# Recognition of an OmpR/PhoB-type domain protein by a minibinder

Target, an OmpR/PhoB-type domain-containing protein from Serratia sp. DD3: MHKNIYGYLIGSEIRVDIEQRTVSRIYALQKQNYYMSEAVFLSETSMALFIYLLENAKQTVIPYENILSEVWDKRGLISSYKRLNQVTKELRDKLNQIGLAEDFILTIRSRGYRLKEESITQLYSETIVADS

Starting minibinder, 84 residues: MKYFSEKQRSFMSPKLLKFAERLEELIDEYDPKDLKGFALRVIEAMEEAGFKVLSGTFDKEDGKIEIAAKLKNGALFVNIKKAQ

Predicted starting complex, target first:
């Protein structure tokens, strides 16, 4: 069985969609055929940053140097702390718009970031081959 | 009838809450056999609440509707699927 991560669920109501580059608050109606959602669109770099943080959500500190390497350097981009700060501010502002507070991404001074403790679930699409 | 919980309402702006309350009324009044009519009523309700509607799509084969309106940095969506 091949699993392809397509997104994340944060708590029970925030959905991250990697391909669409969206983060959405889902308002599931108690009448099951309908839902409403507020979505924000992230830039490629903002989504890459967010995914890296989510992948490492259990770390006490996600070091700046690892973030710069994985989100910028290994993607062929020029990294800097100034650029990281700008993208993080953009990400925090958009997450706040859909009700994910600024402190979801916590700054650990001089070291890196940490995610606030939340239920974070990976969302998979499964490719079922005949022998699975 | 109330389909949105008090927790859900706490995340809504006044403008969104106005639309959400109208949507609840539309759901109660809706004939499941007339998805297009419902979609048009939802679009009207979005506009009356002050949203700019960007698109409405209808998949007759799957009985799905998606209506999108403009938000800062994104969009508000209403999705409807046929009852089984």

The site centred on a target strand running from Tyr34 to Phe41, which paired with the binder's strand 3 through backbone hydrogen bonds. The binder's N-terminal loop and helices covered target Tyr27, Leu29, Tyr34 and Met36, while the loop preceding strand 3 reached target Lys94 and Gln97 on a helix.

All structures and outcomes here were computed, and none was confirmed by experiment. Each round introduced several replacements into the template, the best design so far, and they were carried forward only if the variant ranked higher.

## The N-terminal segment and the paired strand

Round 1 introduced Tyr3Glu/Phe11Glu/Gly74Val. Binder Tyr3, in the N-terminal loop, had rested on target Leu29 and Lys31, and Phe11 in helix 1 on target Arg25 and Tyr27. Gly74 in strand 3 had only grazed the target strand. The computed call was much worse. Glu11 formed a salt bridge with target Arg25 but lay near the like-charged target Glu13 and gave up the Tyr27 contact. Val74 met target Glu38 and Gln97, while binder Lys72 and Asn73 lost backbone hydrogen bonds, suggesting that the added bulk disturbed their loop.

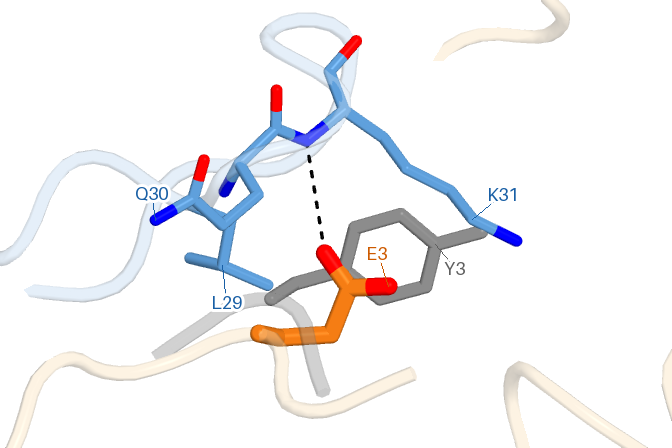
Tyr3Glu beside target Leu29, Gln30 and Lys31, with the old side chain gray, the new one orange and target residues blue. Dashes in these pictures mark polar contacts in a single prediction; the discussion ignores those that don't recur across predictions.

Round 2 tried Gln8Val/Ala75Ser/Lys81Gln. Gln8 in helix 1 had touched target Tyr27 and hydrogen-bonded to the backbone of target Ala28; Ala75 and Lys81 had paired with target Ala39 and Asn33. The set appeared to impair predicted binding severely. Strand pairing survived, but Val8 lacked the polar group to bond to Ala28, binder Phe11 left target Tyr27, and binder Lys72 released target Gln97. Any of these losses may have contributed.

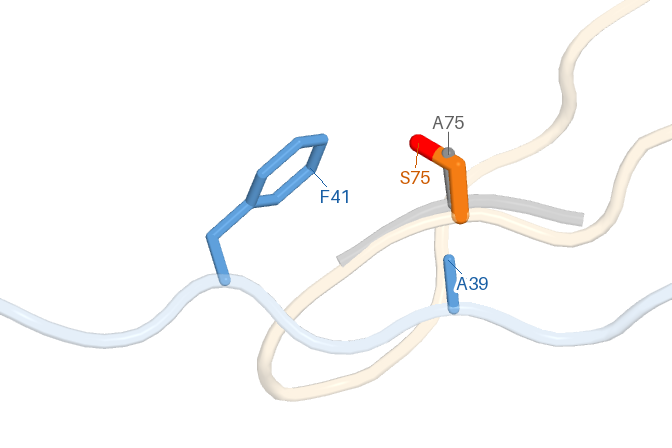
Ala75Ser with target Ala39 and Phe41.

In round 3, Lys72Ser/Leu76Met altered a loop residue whose backbone had bonded to target Gln97 and a strand residue that had lain against target Met36. The model suggested that the pair greatly hindered recognition. Ser72 made no lasting contact, and Met76 merely brushed target Glu38. A flexible methionine perhaps fitted beside Met36 less well than a branched leucine.

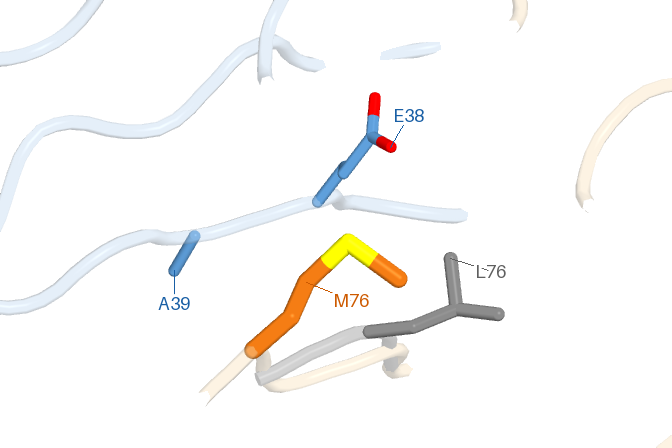
Leu76Met in an overlay with target Glu38 and Ala39.

Round 4 brought Phe38Met/Ala75Val. Binder Phe38 in helix 3 had leaned on target Tyr34, and Ala75 had paired with target Ala39. When these replacements entered the template, predicted binding held steady, and they were not retained. Met38 still reached Tyr34, and Val75 kept its pairing while adding contact with target Phe41. Both positions seemed to tolerate another nonpolar side chain.

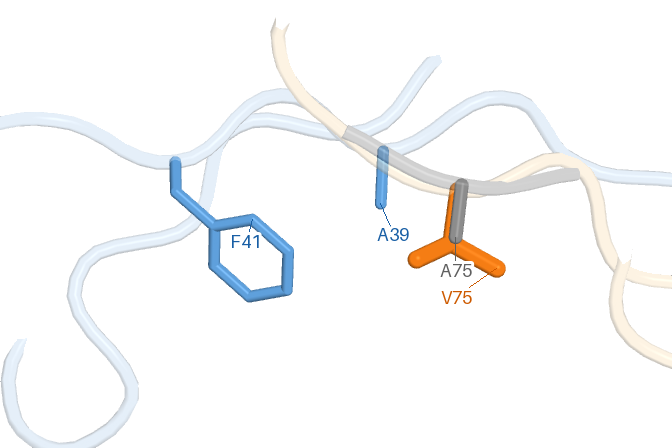
Ala75Val with target Ala39 and Phe41.

Round 5 assessed Met12Pro/Ile80Met. Met12, just after helix 1, had contacted target Tyr27, and Ile80 in strand 3 target Tyr34. The computed verdict was a large loss. Met80 retained its partner, but Pro12 touched target Ile98 instead, and binder Gln8 and Phe11 lost their respective contacts with target Ala28 and Arg25. Proline's constrained backbone may have displaced the preceding helix.

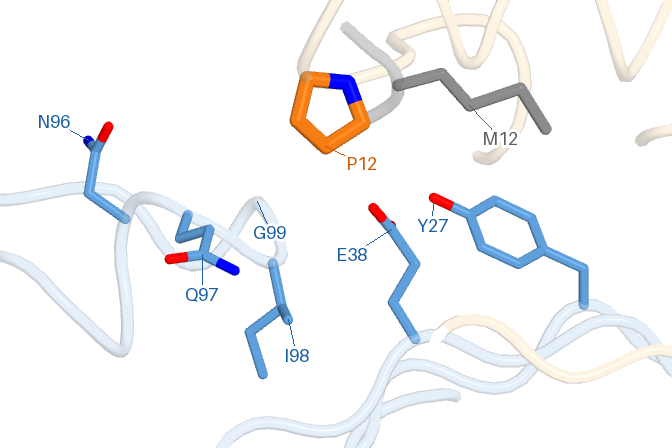
Met12Pro in an overlay with target Tyr27, Glu38 and Asn96 to Gly99.

Round 6, Lys72Glu/Leu76Phe, revisited the positions that engaged target Gln97 and Met36. In summary, the prediction was a major setback. Glu72 had no stable partner, and Phe76 lay against target Glu38, which binder Leu71 no longer touched. Binder Val78 picked up target Met36, but binder Phe38 left target Tyr34. The larger ring plausibly forced its neighbours to rearrange.

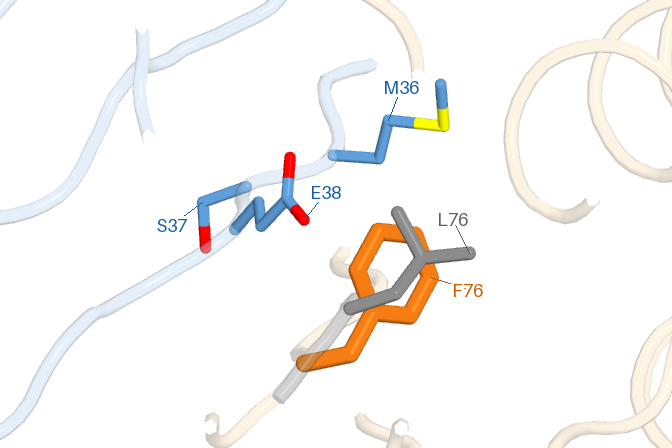
Leu76Phe with target Met36, Ser37 and Glu38.

## The flanking loops and the surface around target Tyr27

Round 7 introduced Tyr3Gln/Phe11Tyr/Tyr30Phe. Tyr3 had touched target Leu29 and Lys31 and paired with the backbone of target Gln30. Phe11 had covered target Arg25 and Tyr27, while the loop residue Tyr30 had skimmed target Tyr34. The computed call was better, and this variant became the template. Gln3 kept the Leu29 contact and the pairing, and added hydrogen bonds to the backbone of target Gln30 and Lys31. Tyr11 preserved the aromatic packing, Phe30 remained peripheral, and binder Asn79 gained a hydrogen bond to target Tyr35. An amide suits exposed loop backbone, so Gln3 may have helped, although its effect was not isolated.

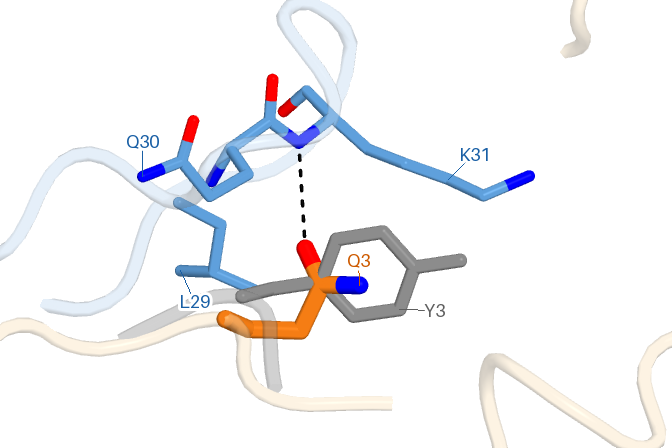
Tyr3Gln with target Leu29, Gln30 and Lys31.

Round 8 tried Leu71Phe/Phe77Arg. Leu71 in strand 2 had adjoined target Glu38; Phe77 had paired with target Ser37 and covered target Ala39. The pair appeared to impair modelled binding sharply. Arg77 kept only the backbone pairing, Phe71 found no steady partner, and the binder's adjacent loop released target Lys94 and Gln97. The original hydrophobic side chains probably helped to seat that loop.

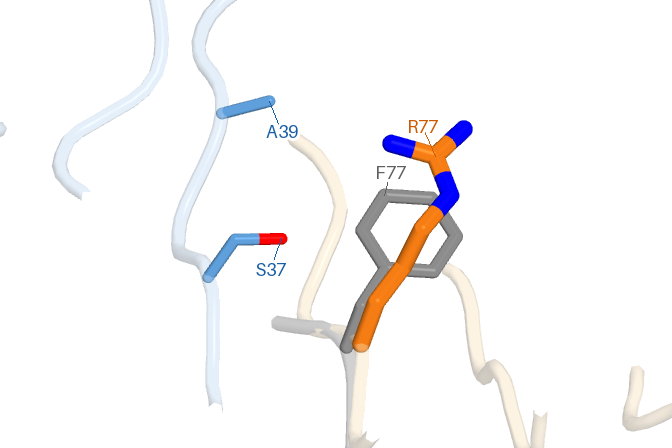
Phe77Arg with target Ser37 and Ala39.

Round 9 combined Tyr11Asp/Lys72Leu/Ala83Thr. Tyr11 had lain over target Arg25 and Tyr27, Lys72 had bonded to target Gln97, and Ala83, near the C terminus, had lacked a regular contact. The model suggested that recognition was greatly hindered. The binder could not be placed reliably, so any explanation, such as loss of the ring or repulsion between Asp11 and target Glu13, remained conjecture.

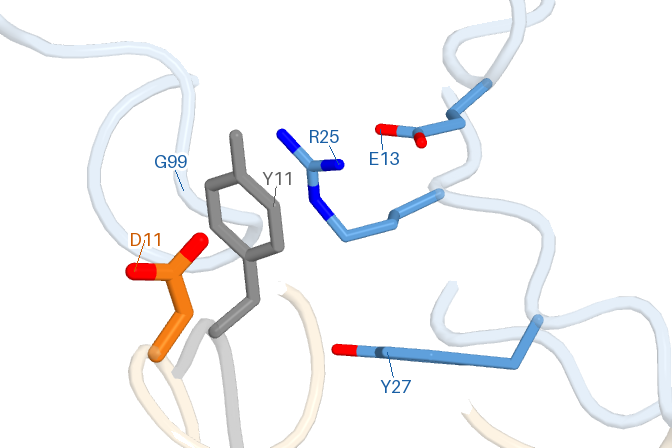
Tyr11Asp in an overlay with target Glu13, Arg25 and Tyr27.

In round 10, Lys7Arg/Lys72Ile/Ile80Val changed a helix 1 residue that had grazed target Glu13, along with the partners of target Gln97 and Tyr34. When these entered the template, predicted binding declined steeply. No dependable arrangement emerged, leaving no contacts to explain the result, even though two of the replacements were chemically conservative.

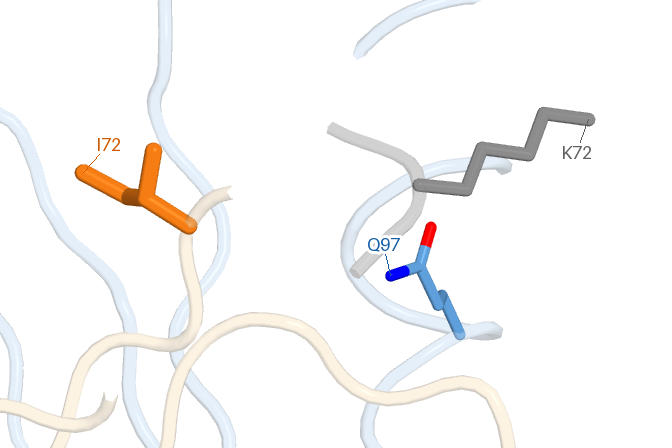
Lys72Ile in an overlay with target Gln97.

Round 11 assessed Gln3Asn/Met12Gln. Gln3 had held the target loop from Leu29 to Lys31, and Met12 had rested on target Tyr27. The computed verdict was a heavy loss, and the binder's position was uncertain. Asparagine may have been too short for the loop hydrogen bonds, and glutamine too polar for the aromatic surface.

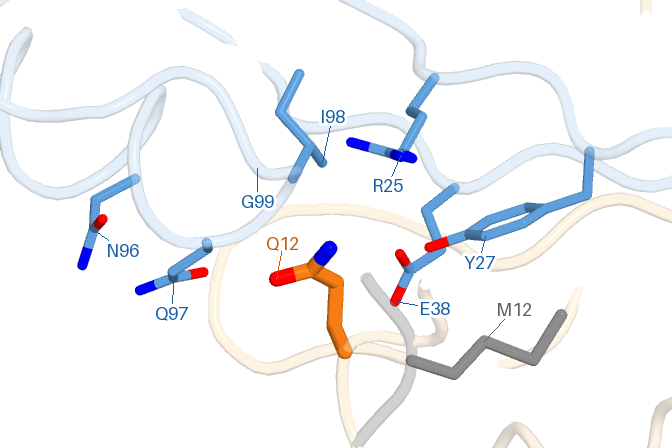
Met12Gln with target Arg25, Tyr27, Glu38 and Asn96 to Gly99.

Round 12, Gln3Tyr/Ala20Met, restored tyrosine where glutamine had bonded to target Gln30 and Lys31, and enlarged a helix 2 residue that had scarcely reached target Met36. The prediction amounted to a large setback. Tyr3 touched only target Lys31. Binder Met20 and Val78 contacted target Met36 while binder Phe4 lost it, suggesting that the added bulk crowded out existing packing.

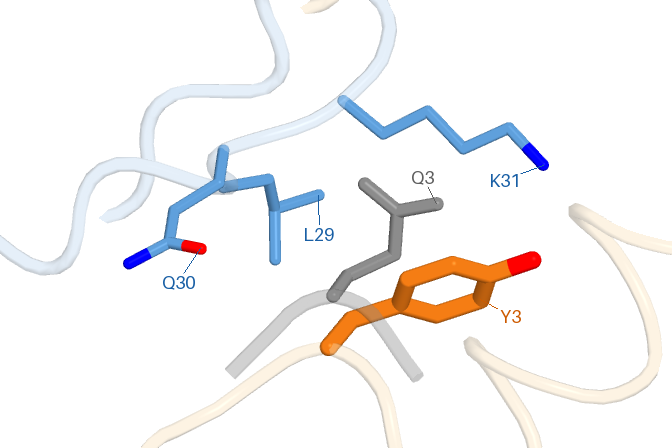
Gln3Tyr with target Leu29, Gln30 and Lys31.

## The strand register and the hydrophobic face

Round 13 introduced Leu23Phe/Leu76Ser/Ala83Glu. Leu23 in helix 2 had lightly touched target Leu29, Leu76 had sat against target Met36, and Ala83 had been unengaged. The computed call was much worse. Phe23 reached target Leu29 and Tyr34, Ser76 hydrogen-bonded to target Glu38, and Glu83 paired with target Asn33. The binder had slid, however: its Phe77 and Asn79 now paired with target Ala39 and Ser37, two residues along, and its Gln3 lost the loop hydrogen bonds. The new contacts apparently failed to compensate for the changed register.

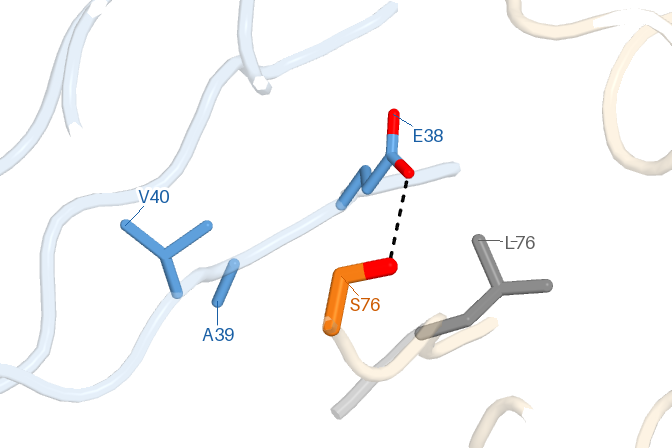
Leu76Ser in an overlay with target Glu38, Ala39 and Val40.

Round 14 tried Phe4Met/Lys72Glu/Asn79Leu. Phe4, in the N-terminal loop, had bridged target Tyr27, Leu29 and Met36, while Lys72 and Asn79 had bonded to target Gln97 and Tyr35. The set appeared to impair predicted binding greatly. Met4 retained only Leu29, Glu72 disengaged, and Leu79 touched Tyr35 without hydrogen bonding. Binder Gln3 and Asn73 also lost hydrogen bonds, suggesting loosening at both ends of the interface.

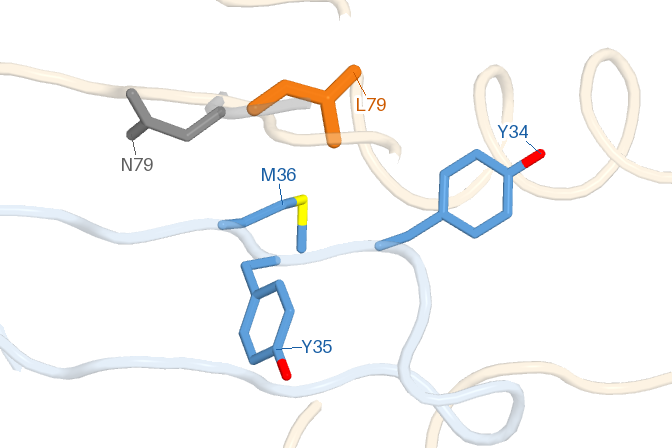
Asn79Leu with target Tyr34, Tyr35 and Met36.

In round 15, Phe4Glu/Tyr11Arg/Met12Lys placed charges at positions that had all contacted target Tyr27. The model suggested that this severely hindered recognition, and it offered no trustworthy placement. Charged groups are costly to remove from water, which probably made them poor partners for this largely nonpolar patch.

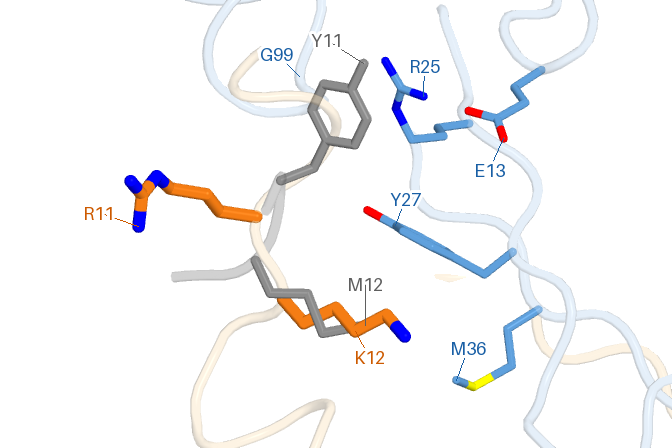
Tyr11Arg/Met12Lys with target Glu13, Arg25, Tyr27 and Met36.

Round 16 combined Gln3Tyr/Tyr11Lys/Asn79Thr. Gln3 had bonded to target Gln30 and Lys31, Tyr11 had covered target Arg25 and Tyr27, and Asn79 had bonded to target Tyr35. When these replacements entered the template, predicted binding plainly declined. Tyr3 and Thr79 kept their backbone pairing but lacked the side-chain hydrogen bonds. Lys11 lost Tyr27 and brought positive charge close to Arg25, a likely source of repulsion.

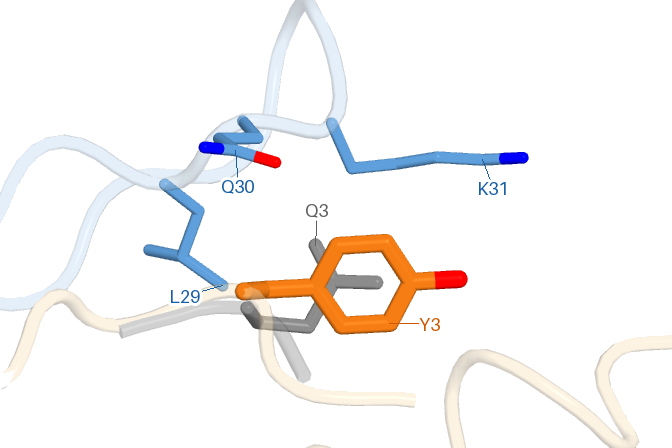
Gln3Tyr beside target Leu29, Gln30 and Lys31.

## Helix 3 and target Tyr34

Round 17 assessed Phe38Gln/Lys72Arg, at the binder positions that had met target Tyr34 and Gln97. The computed verdict was a large loss. Gln38 hardly reached Tyr34, and Arg72 formed a salt bridge with target Asp131. Binder Asn73 lost its bond to target Gln97, and binder Phe77 left target Ala39. Arginine may have drawn the loop away, or a polar residue at position 38 may have unsettled the binder's own packing.

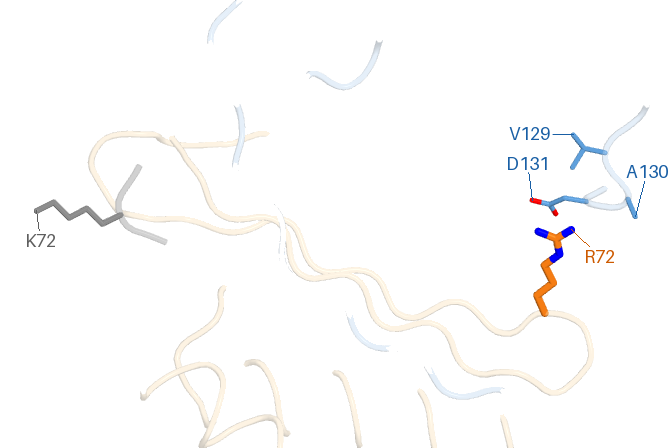
Lys72Arg in an overlay with target Val129, Ala130 and Asp131.

Round 18 brought Phe38Ile/Lys82Ser. Phe38 had leaned on target Tyr34, whereas Lys82, in the C-terminal loop, had made no persistent contact. In summary, the prediction was an improvement, and both replacements were retained. Neither new residue steadily touched the target. Binder Phe30 now lay against target Tyr34, while binder Asn79 kept only its backbone bond to target Tyr35. The smaller isoleucine perhaps made room for Phe30, but the contacts did not clearly explain the gain.

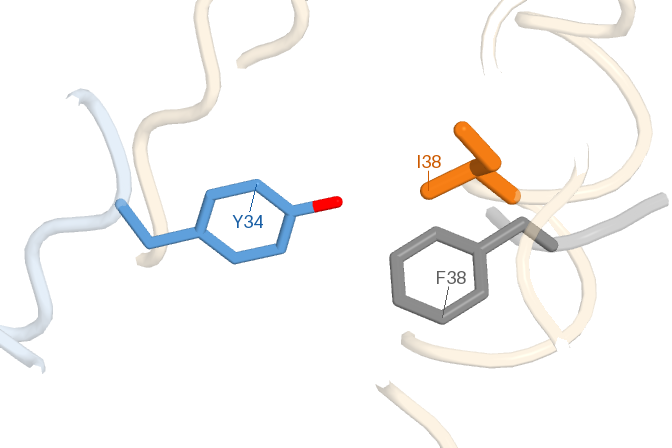
Phe38Ile with target Tyr34.

## The interface as a whole

The best design overall came from round 18. It carried Tyr3Gln/Phe11Tyr/Tyr30Phe/Phe38Ile/Lys82Ser, ranked above the starting minibinder and had a confidently predicted interface.

Final sequence: MKQFSEKQRSYMSPKLLKFAERLEELIDEFDPKDLKGIALRVIEAMEEAGFKVLSGTFDKEDGKIEIAAKLKNGALFVNIKSAQ

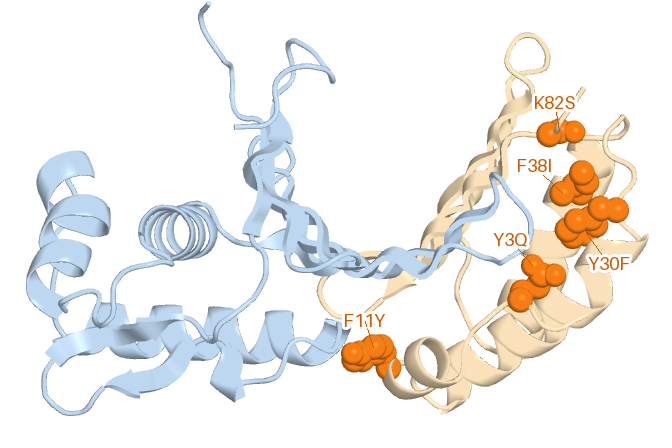
The whole final complex, with the target pale blue, the binder pale orange and side chains that differ from the start as orange spheres.

Because replacements always came in groups, the preferences of single positions remained inferences. The predictions favored a strand held in register, with binder residues 73, 75, 77, 79 and 81 paired to target Phe41, Ala39, Ser37, Tyr35 and Asn33. Beside it, they favored hydrophobic cover for target Tyr27, Leu29, Tyr34 and Met36: aromatic rings at binder positions 4 and 11, methionine at 12, leucine at 76 and isoleucine at 80, supported by helix 2 and Phe30. Binder position 38 accepted several nonpolar side chains. At the edges, the preferred designs had Gln3 and Gln8 bonding to target backbone, and kept Leu71, Lys72 and Asn73 by the target helix. Every variant that replaced Lys72 ranked far lower, although its contact ran through the backbone.

The predictions disfavored charge of either sign at binder position 11, polar residues or proline at 12, and added bulk at 20, 71, 74 or 76. They also disfavored variants that gained a salt bridge or extra packing while surrendering established hydrogen bonds.